# A minibinder on the helix-and-strand face of a Micrococcaceae endonuclease domain

The binder covers a face of the target where helices lie beside short strands. Leucine, proline, tryptophan and isoleucine side chains form an exposed nonpolar patch, with acidic and basic residues around it. The target is an endonuclease domain-containing protein from Micrococcaceae, possibly just one domain of it, and the binder is a helical protein of 89 residues.

Target sequence: MTARAAVELLRPGVDSPPESRLRLLIHNAGLPEPEVNQWIAGPDGRAISRPDLQYRRLRIALEYEGEHHLLDPAQWHRDIERDDRLRQVGWVVLRFTKKHLRQENAPATVEKIRRTLLDRGWRPGQSV

Starting binder: MASKRKRLSRRERLIKRFEALERFVEMAAPDYDAGPDDTKDILEAAKKYKKKKRELKKAGAYDELEKLYKEWVKELQEKMREFLREDSQ

Predicted structure:
Amino acid sequence: MTARAAVELLRPGVDSPPESRLRLLIHNAGLPEPEVNQWIAGPDGRAISRPDLQYRRLRIALEYEGEHHLLDPAQWHRDIERDDRLRQVGWVVLRFTKKHLRQENAPATVEKIRRTLLDRGWRPGQSV
Amino acid sequence: MASKRKRLSRRERLIKRFEALERFVEMAAPDYDAGPDDTKDILEAAKKYKKKKRELKKAGAYDELEKLYKEWVKELQEKMREFLREDSQ
């Protein structure tokens, strides 16, 4: 089953999990399809994170942040430590909220992802 | 043998918590930006709180510093709720 077939089964913006709506936004913008829910390990083989979406070859992680996460100071500290470890091994982390998924913000959200893909060496027409 | 581990003092714990807030804003706020003004208030508040932190540390006013930390946490939570609200006109 392809990501395109899975996207066709989703109802936009109402009943879909937010990470699925982020995938749909990426797909509709013609950007490369990311990997879903895959572990990232450090050089010692220990797990660092399992982002919602990623471009492994380009070392780009995409995370959706729910309100609970954003309002919990203890979670802020843990998120910073994890992000520091990812950056130390060459990953960039992009974080999105429900605001990024709104129609009026979709073009800016797409542009942020496209710019990151380009900065990490992707070119239109290339696979990831 | 009683295990005796070095424990951070109350002042040291307060400073670490403050530093974690500073790093959270520096590292996370740009990622949450969906438009040019979305995190502006968060970044401006961070400048204000960092300046006040330096002043209170210099004065040795750690009770006031703890109050300032709690104020920043509350303000940040309020601004994040506003940022996440979908009812903006």

All structures and all gains or losses in binding are computed, and none has been checked by experiment. Substitutions are always in the binder. Each variant is compared with the parent sequence, the best design up to that point, which is replaced only by a better predicted binder.

## Helices 1 and 2 along the charged rim

M27→N, in helix 1, gives an equally good predicted binder, so the parent sequence stays. The methionine packs on the target's I80, whereas the shorter, polar asparagine only grazes the target's R87. Elsewhere, binder D38 loses its salt bridge to target K99, and binder Y32 and R81 lose packing on target E65 and L71, respectively. None of these contacts appears essential.

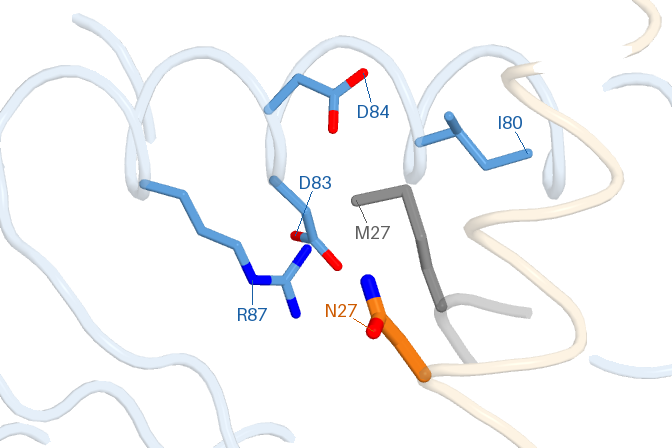
M27→N near target I80, D84 and R87, with the old side chain in gray, the new one in orange and target residues in blue. Each close-up shows one of several predicted models, with close polar atoms joined by dashes; a bond that most other predictions lack is treated as absent in the text.

D38→V, in helix 2, makes a poorer predicted binder. Valine cannot replace the aspartate's salt bridge to target K99, and the variant cannot be placed reliably on the target. Since the previous variant loses that bridge at no cost, the cause may lie elsewhere, perhaps in valine's modest preference for helices.

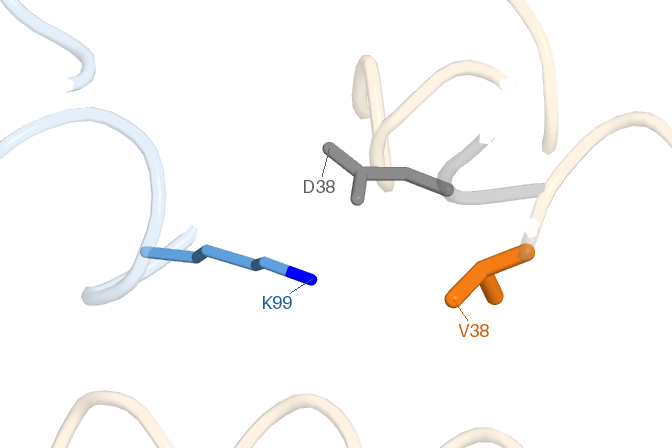
D38→V beside target K99, with the variant laid onto the parent's pose.

With D31→K, at the end of helix 1, the design is a poorer predicted binder. The aspartate lies against target R95 and makes a backbone hydrogen bond to target K112. Lysine brings a positive charge among these basic residues, so repulsion is plausible, although there is no dependable pose in which to check it.

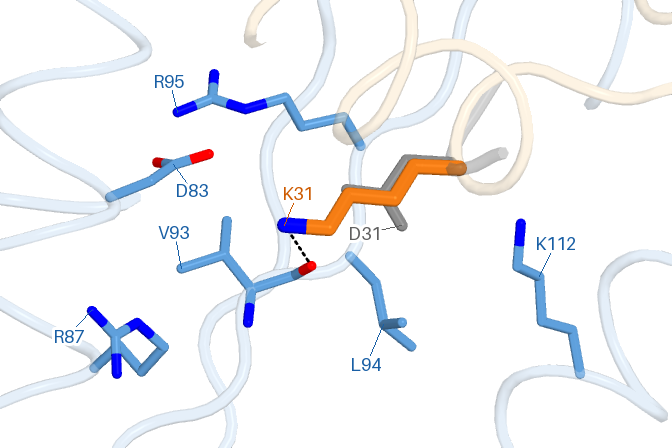
D31→K with target R87, V93, L94, R95 and K112.

## Helix 3 against the target's L70 and L71

The R81→F variant is a poorer predicted binder. Arginine packs on target L71, and a phenylalanine might seem a natural partner for leucine, yet its binding mode is uncertain. A rigid ring may fit less easily here than a flexible chain.

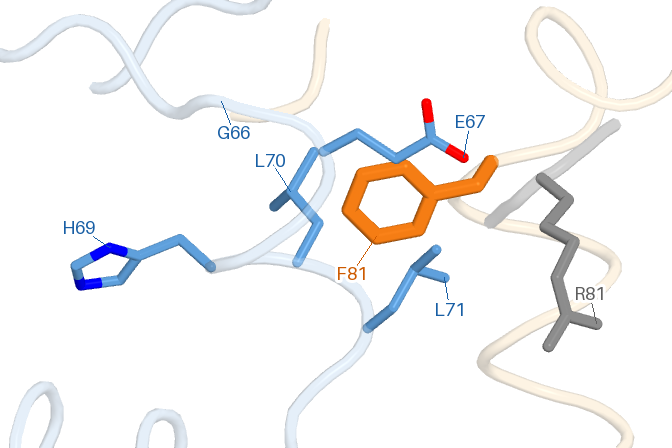
R81→F near target E67, L70 and L71, with the variant laid onto the parent's pose.

Q77→M also yields a poorer predicted binder, with no well-defined complex. In this parent sequence the glutamine packs on target W76 and hydrogen-bonds to the backbone of target L71. Methionine is similar in size but lacks the amide, which suggests that the hydrogen bond helps hold this particular pose.

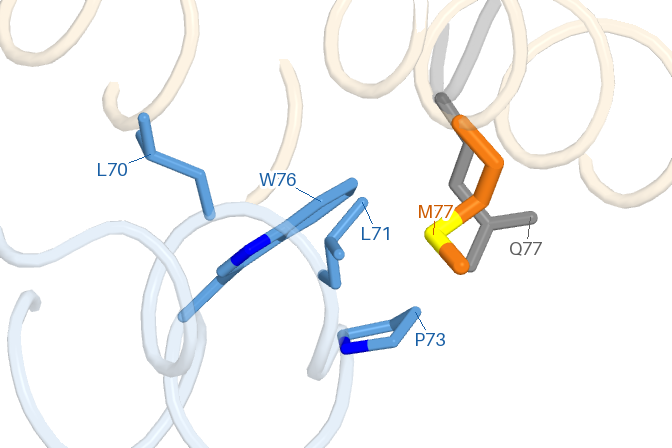
Q77→M among target L70, L71, P73 and W76.

Y32→D/M80→L/F83→H produces a poorer predicted binder. In the parent, Y32 rests on target E65, L70, R95 and T97, while M80 covers target L70 and F83 lies on target K99. The substitutions shrink the side chains or make them more polar, and the aspartate could repel target E65. With the placement unresolved and all three changed together, none can be singled out.

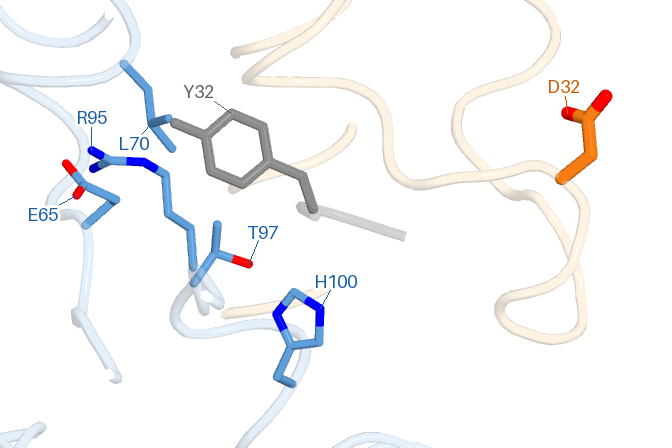
Y32→D with target E65, L70, R95, T97 and H100, with the variant laid onto the parent's pose.

## The K99 edge and the patch around W76

A34→T, in the loop after helix 1, is neither a better nor a poorer predicted binder. Threonine packs on target K99, H100 and N105 just as alanine does, so there seems to be room for a slightly larger residue but no reward. Binder Y32 loses its packing on target E65 and R95. The parent sequence is kept.

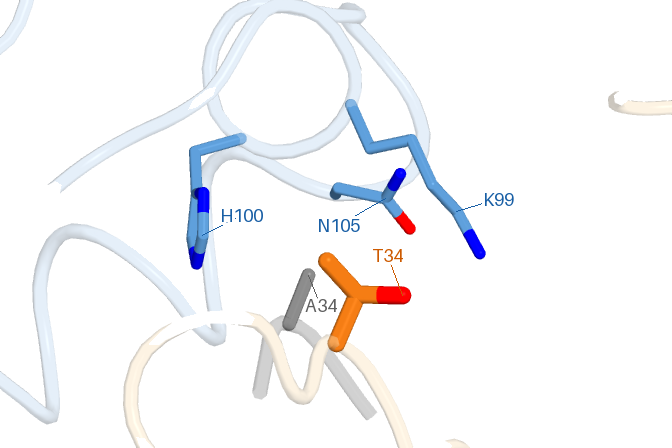
A34→T against target K99, H100 and N105.

F24→H leaves a comparable predicted binder and is not carried forward. Both rings pack from helix 1 onto target W76 and I80, although binder Y32 again slips off target E65 and R95. A flat ring may matter more at position 24 than a strictly nonpolar one.

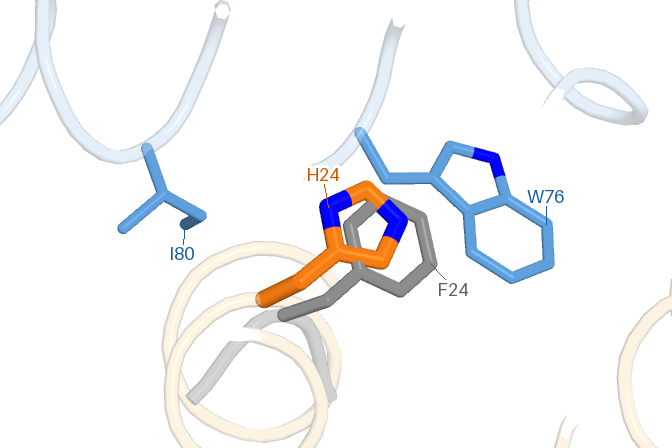
F24→H against target W76 and I80.

Combining M27→W/L76→M/Q77→M gives a poorer predicted binder that finds no reliable placement. The substitutions put a bulky ring where methionine meets target I80 and alter both L76 and Q77, which pack on target W76. Q77→M is already unfavorable alone in this parent, so the result says little about the other two.

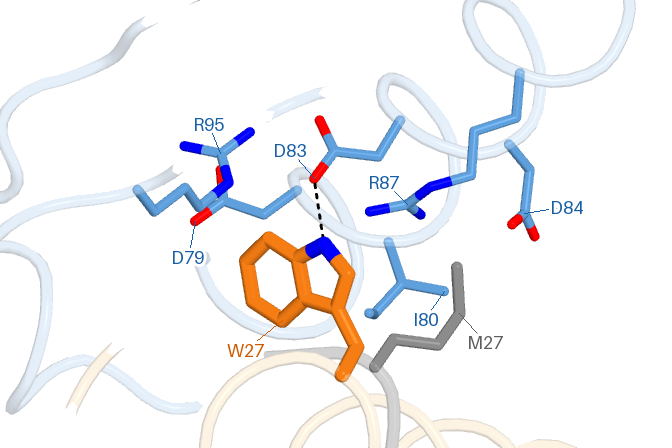
M27→W near target I80, D83, D84, R87 and R95.

A poorer predicted binder results from M80→Y. The methionine in helix 3 packs on target L70 and can bend to fit it. Tyrosine is wider, stiffer and tipped with a hydroxyl, any of which could disturb that fit, but the modelled complex is too uncertain to say which.

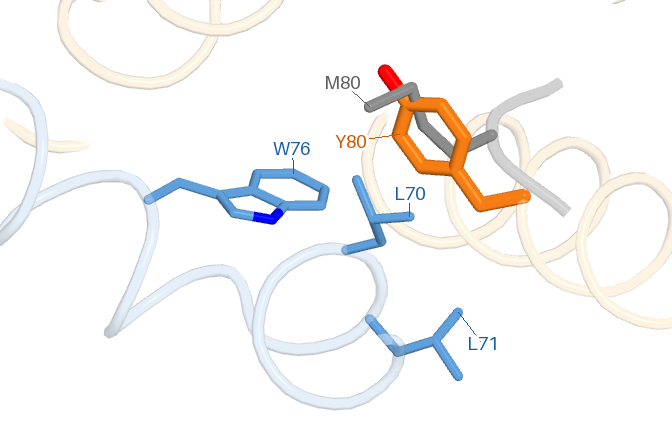
M80→Y beside target L70, L71 and W76.

The variant D31→E/V73→A/Q77→R is a poorer predicted binder, again without a trustworthy pose. Glutamate keeps the charge next to target R95 but lengthens the side chain. Alanine offers target P73 less surface than valine does, and arginine replaces the amide that bonds to the backbone of target L71. Their separate effects are unknown.

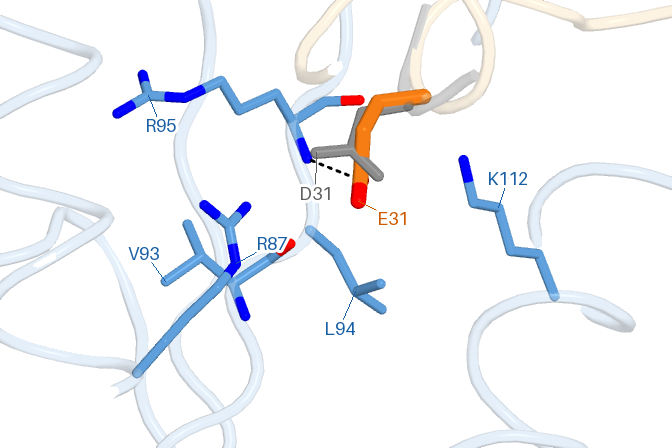
D31→E with target R87, V93, L94, R95 and K112.

## Helix 1 between the target's helix and strand

M27→N/D31→T/E86→R makes a better predicted binder and becomes the parent sequence. N27 again gives up target I80 for a light touch on target R87. T31 keeps the backbone hydrogen bond to target K112 but lacks the aspartate's packing on target R95. Near the binder's C-terminus, E86 only brushes target R102, whereas R86 makes a backbone hydrogen bond to target K99, as binder F83 now does too.

The gain comes despite like charges approaching: binder R86 near target K99, and binder D87 near target E104. Because M27→N is neutral alone, the benefit probably involves T31, R86 or the combination.

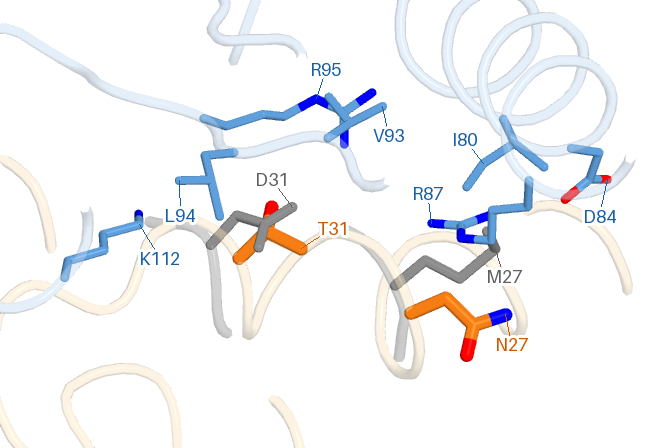
D31→T and M27→N with target I80, D84, R87, R95 and K112.

With A28→F, the design is a far better predicted binder, and this substitution is carried forward too. The alanine is only just in reach of target I80 and R95, and the phenylalanine has no lasting contact with the target at all. Instead, the pose shifts. Binder T31 gains a hydrogen bond to target R87, and P30 takes over its backbone bond to target K112. Binder R23 moves its packing from target I80 to D84, and binder L21 leaves target W76.

The ring presumably acts indirectly, perhaps by changing how the binder's helices pack together. A substitution can thus matter greatly without itself forming part of the interface.

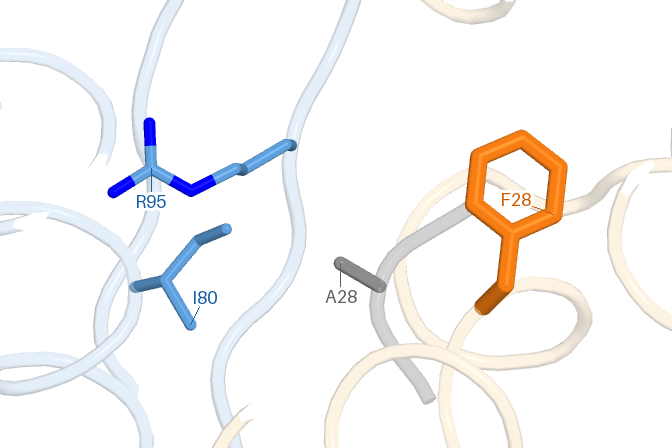
A28→F near target I80 and R95.

R17→K is about as good a predicted binder as its parent, which is retained. Both side chains pack on target H77, but only arginine forms a salt bridge with target E81. That bridge seems to add little, as is common for ion pairs exposed to water.

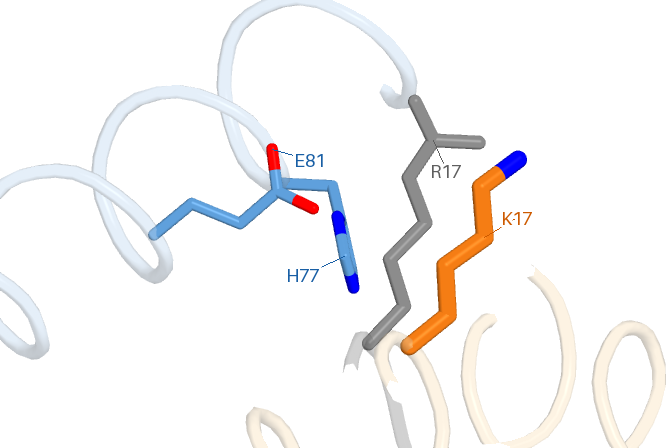
R17→K beside target H77 and E81.

## Helix 3 from W76 to K99

L21→I/P30→L/L76→Y gives a far poorer predicted binder. Locally, much looks attractive: I21 packs on target P73 and W76 where leucine hardly reaches target I80, and Y76 keeps the packing on target W76 while adding a hydrogen bond to the backbone of target L70. L30, however, loses the proline's backbone bond to target K112 and has no stable contact.

The pose also shifts. Binder R23, F24 and Y32 gain packing on target I80, L70 and H100, respectively, but R23 comes off target D84 and N27 off target R87. A backbone-to-backbone hydrogen bond between binder T31 and target R95 breaks as well. These losses may outweigh the gains, though no single substitution can be blamed.

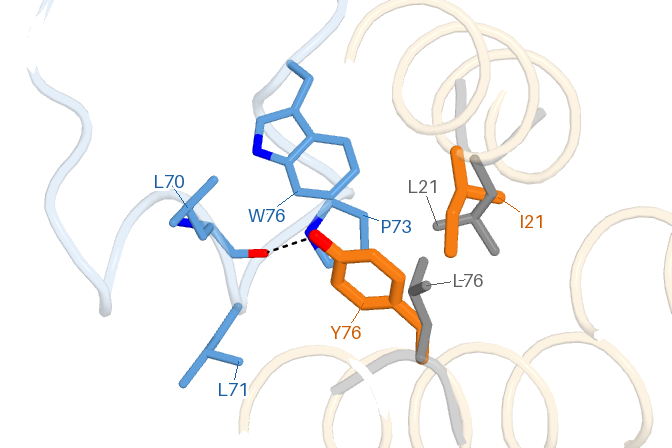
L76→Y and L21→I with target L70, L71, P73 and W76, with the old binder laid onto the new pose.

Q77→M, made in the current parent sequence, is a better predicted binder and is adopted. Here the glutamine packs on target P73 and W76 but no longer bonds to the backbone of target L71. Methionine keeps both contacts and also reaches target L70. This probably explains the reversal from its earlier result: with no hydrogen bond to sacrifice, a flexible nonpolar chain suits the patch better than an amide.

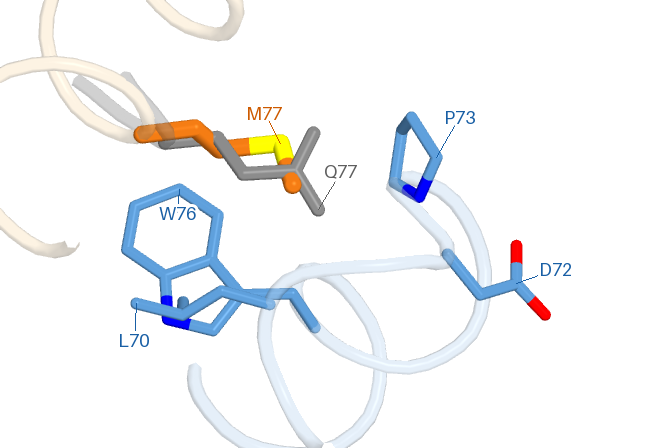
Q77→M among target L70, D72, P73 and W76.

F83→Y adds only a hydroxyl, yet makes a far poorer predicted binder. Phenylalanine skims target T97, while tyrosine packs on target T97 and K99 and makes a backbone hydrogen bond to K99. The pose shifts, binder R81 gains packing on target L71, and binder R5 moves away from the like-charged target R46. But binder T31 loses both its hydrogen bond to target R87 and its backbone pairing with target R95. The new contacts seem to come at the expense of a more valuable anchor.

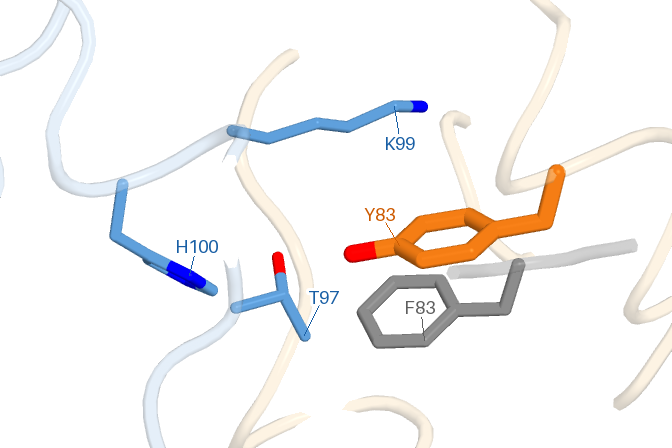
F83→Y beside target T97, K99 and H100.

## The whole interface

The best design carries M27→N/A28→F/D31→T/Q77→M/E86→R. It is a far better predicted binder than the starting sequence, and its interface is modelled with confidence.

Final binder: MASKRKRLSRRERLIKRFEALERFVENFAPTYDAGPDDTKDILEAAKKYKKKKRELKKAGAYDELEKLYKEWVKELMEKMREFLRRDSQ

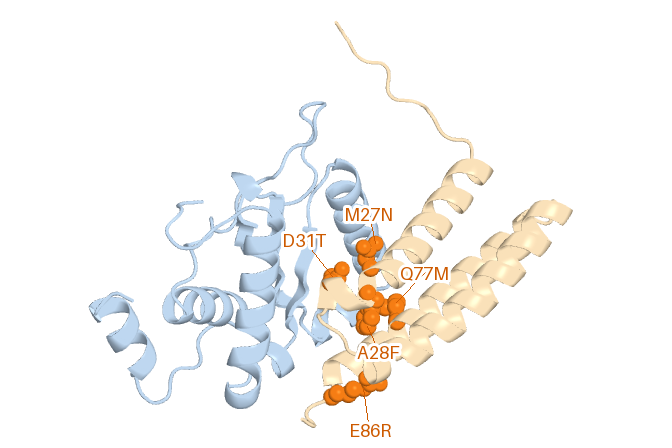
The final complex, with the target in pale blue, the binder in pale orange and the side chains that differ from the start as orange spheres.

The predictions favor nonpolar cover over the target's L70, P73, W76 and I80, supplied by binder F24, V73, L76, M77 and M80, with L84 extending it toward target T97. Position 24 accepts histidine in the starting design. Position 77 prefers methionine only in the later pose, where glutamine's hydrogen bond is already gone. At the border of this patch, binder Y69 hydrogen-bonds to target H77 and binder R81 to the backbone of target L70.

They also favor precise polar contacts at the end of helix 1. The small, hydroxyl-bearing T31 bonds to target R87 and pairs with the backbone of target R95, a pairing lost in both far poorer predicted binders. Around it, binder P30 makes a backbone bond to target K112, Y32 hydrogen-bonds to target E65 and H100, and R23 forms a salt bridge with target D84. Phenylalanine at 28 appears to support this arrangement indirectly.

The modelled results argue against tyrosine at 83 and, in the starting pose, against lysine at 31, valine at 38, tyrosine at 80 and phenylalanine at 81. Above all, they favor keeping binder T31 seated against the target's strand over gaining contacts elsewhere that pull it away.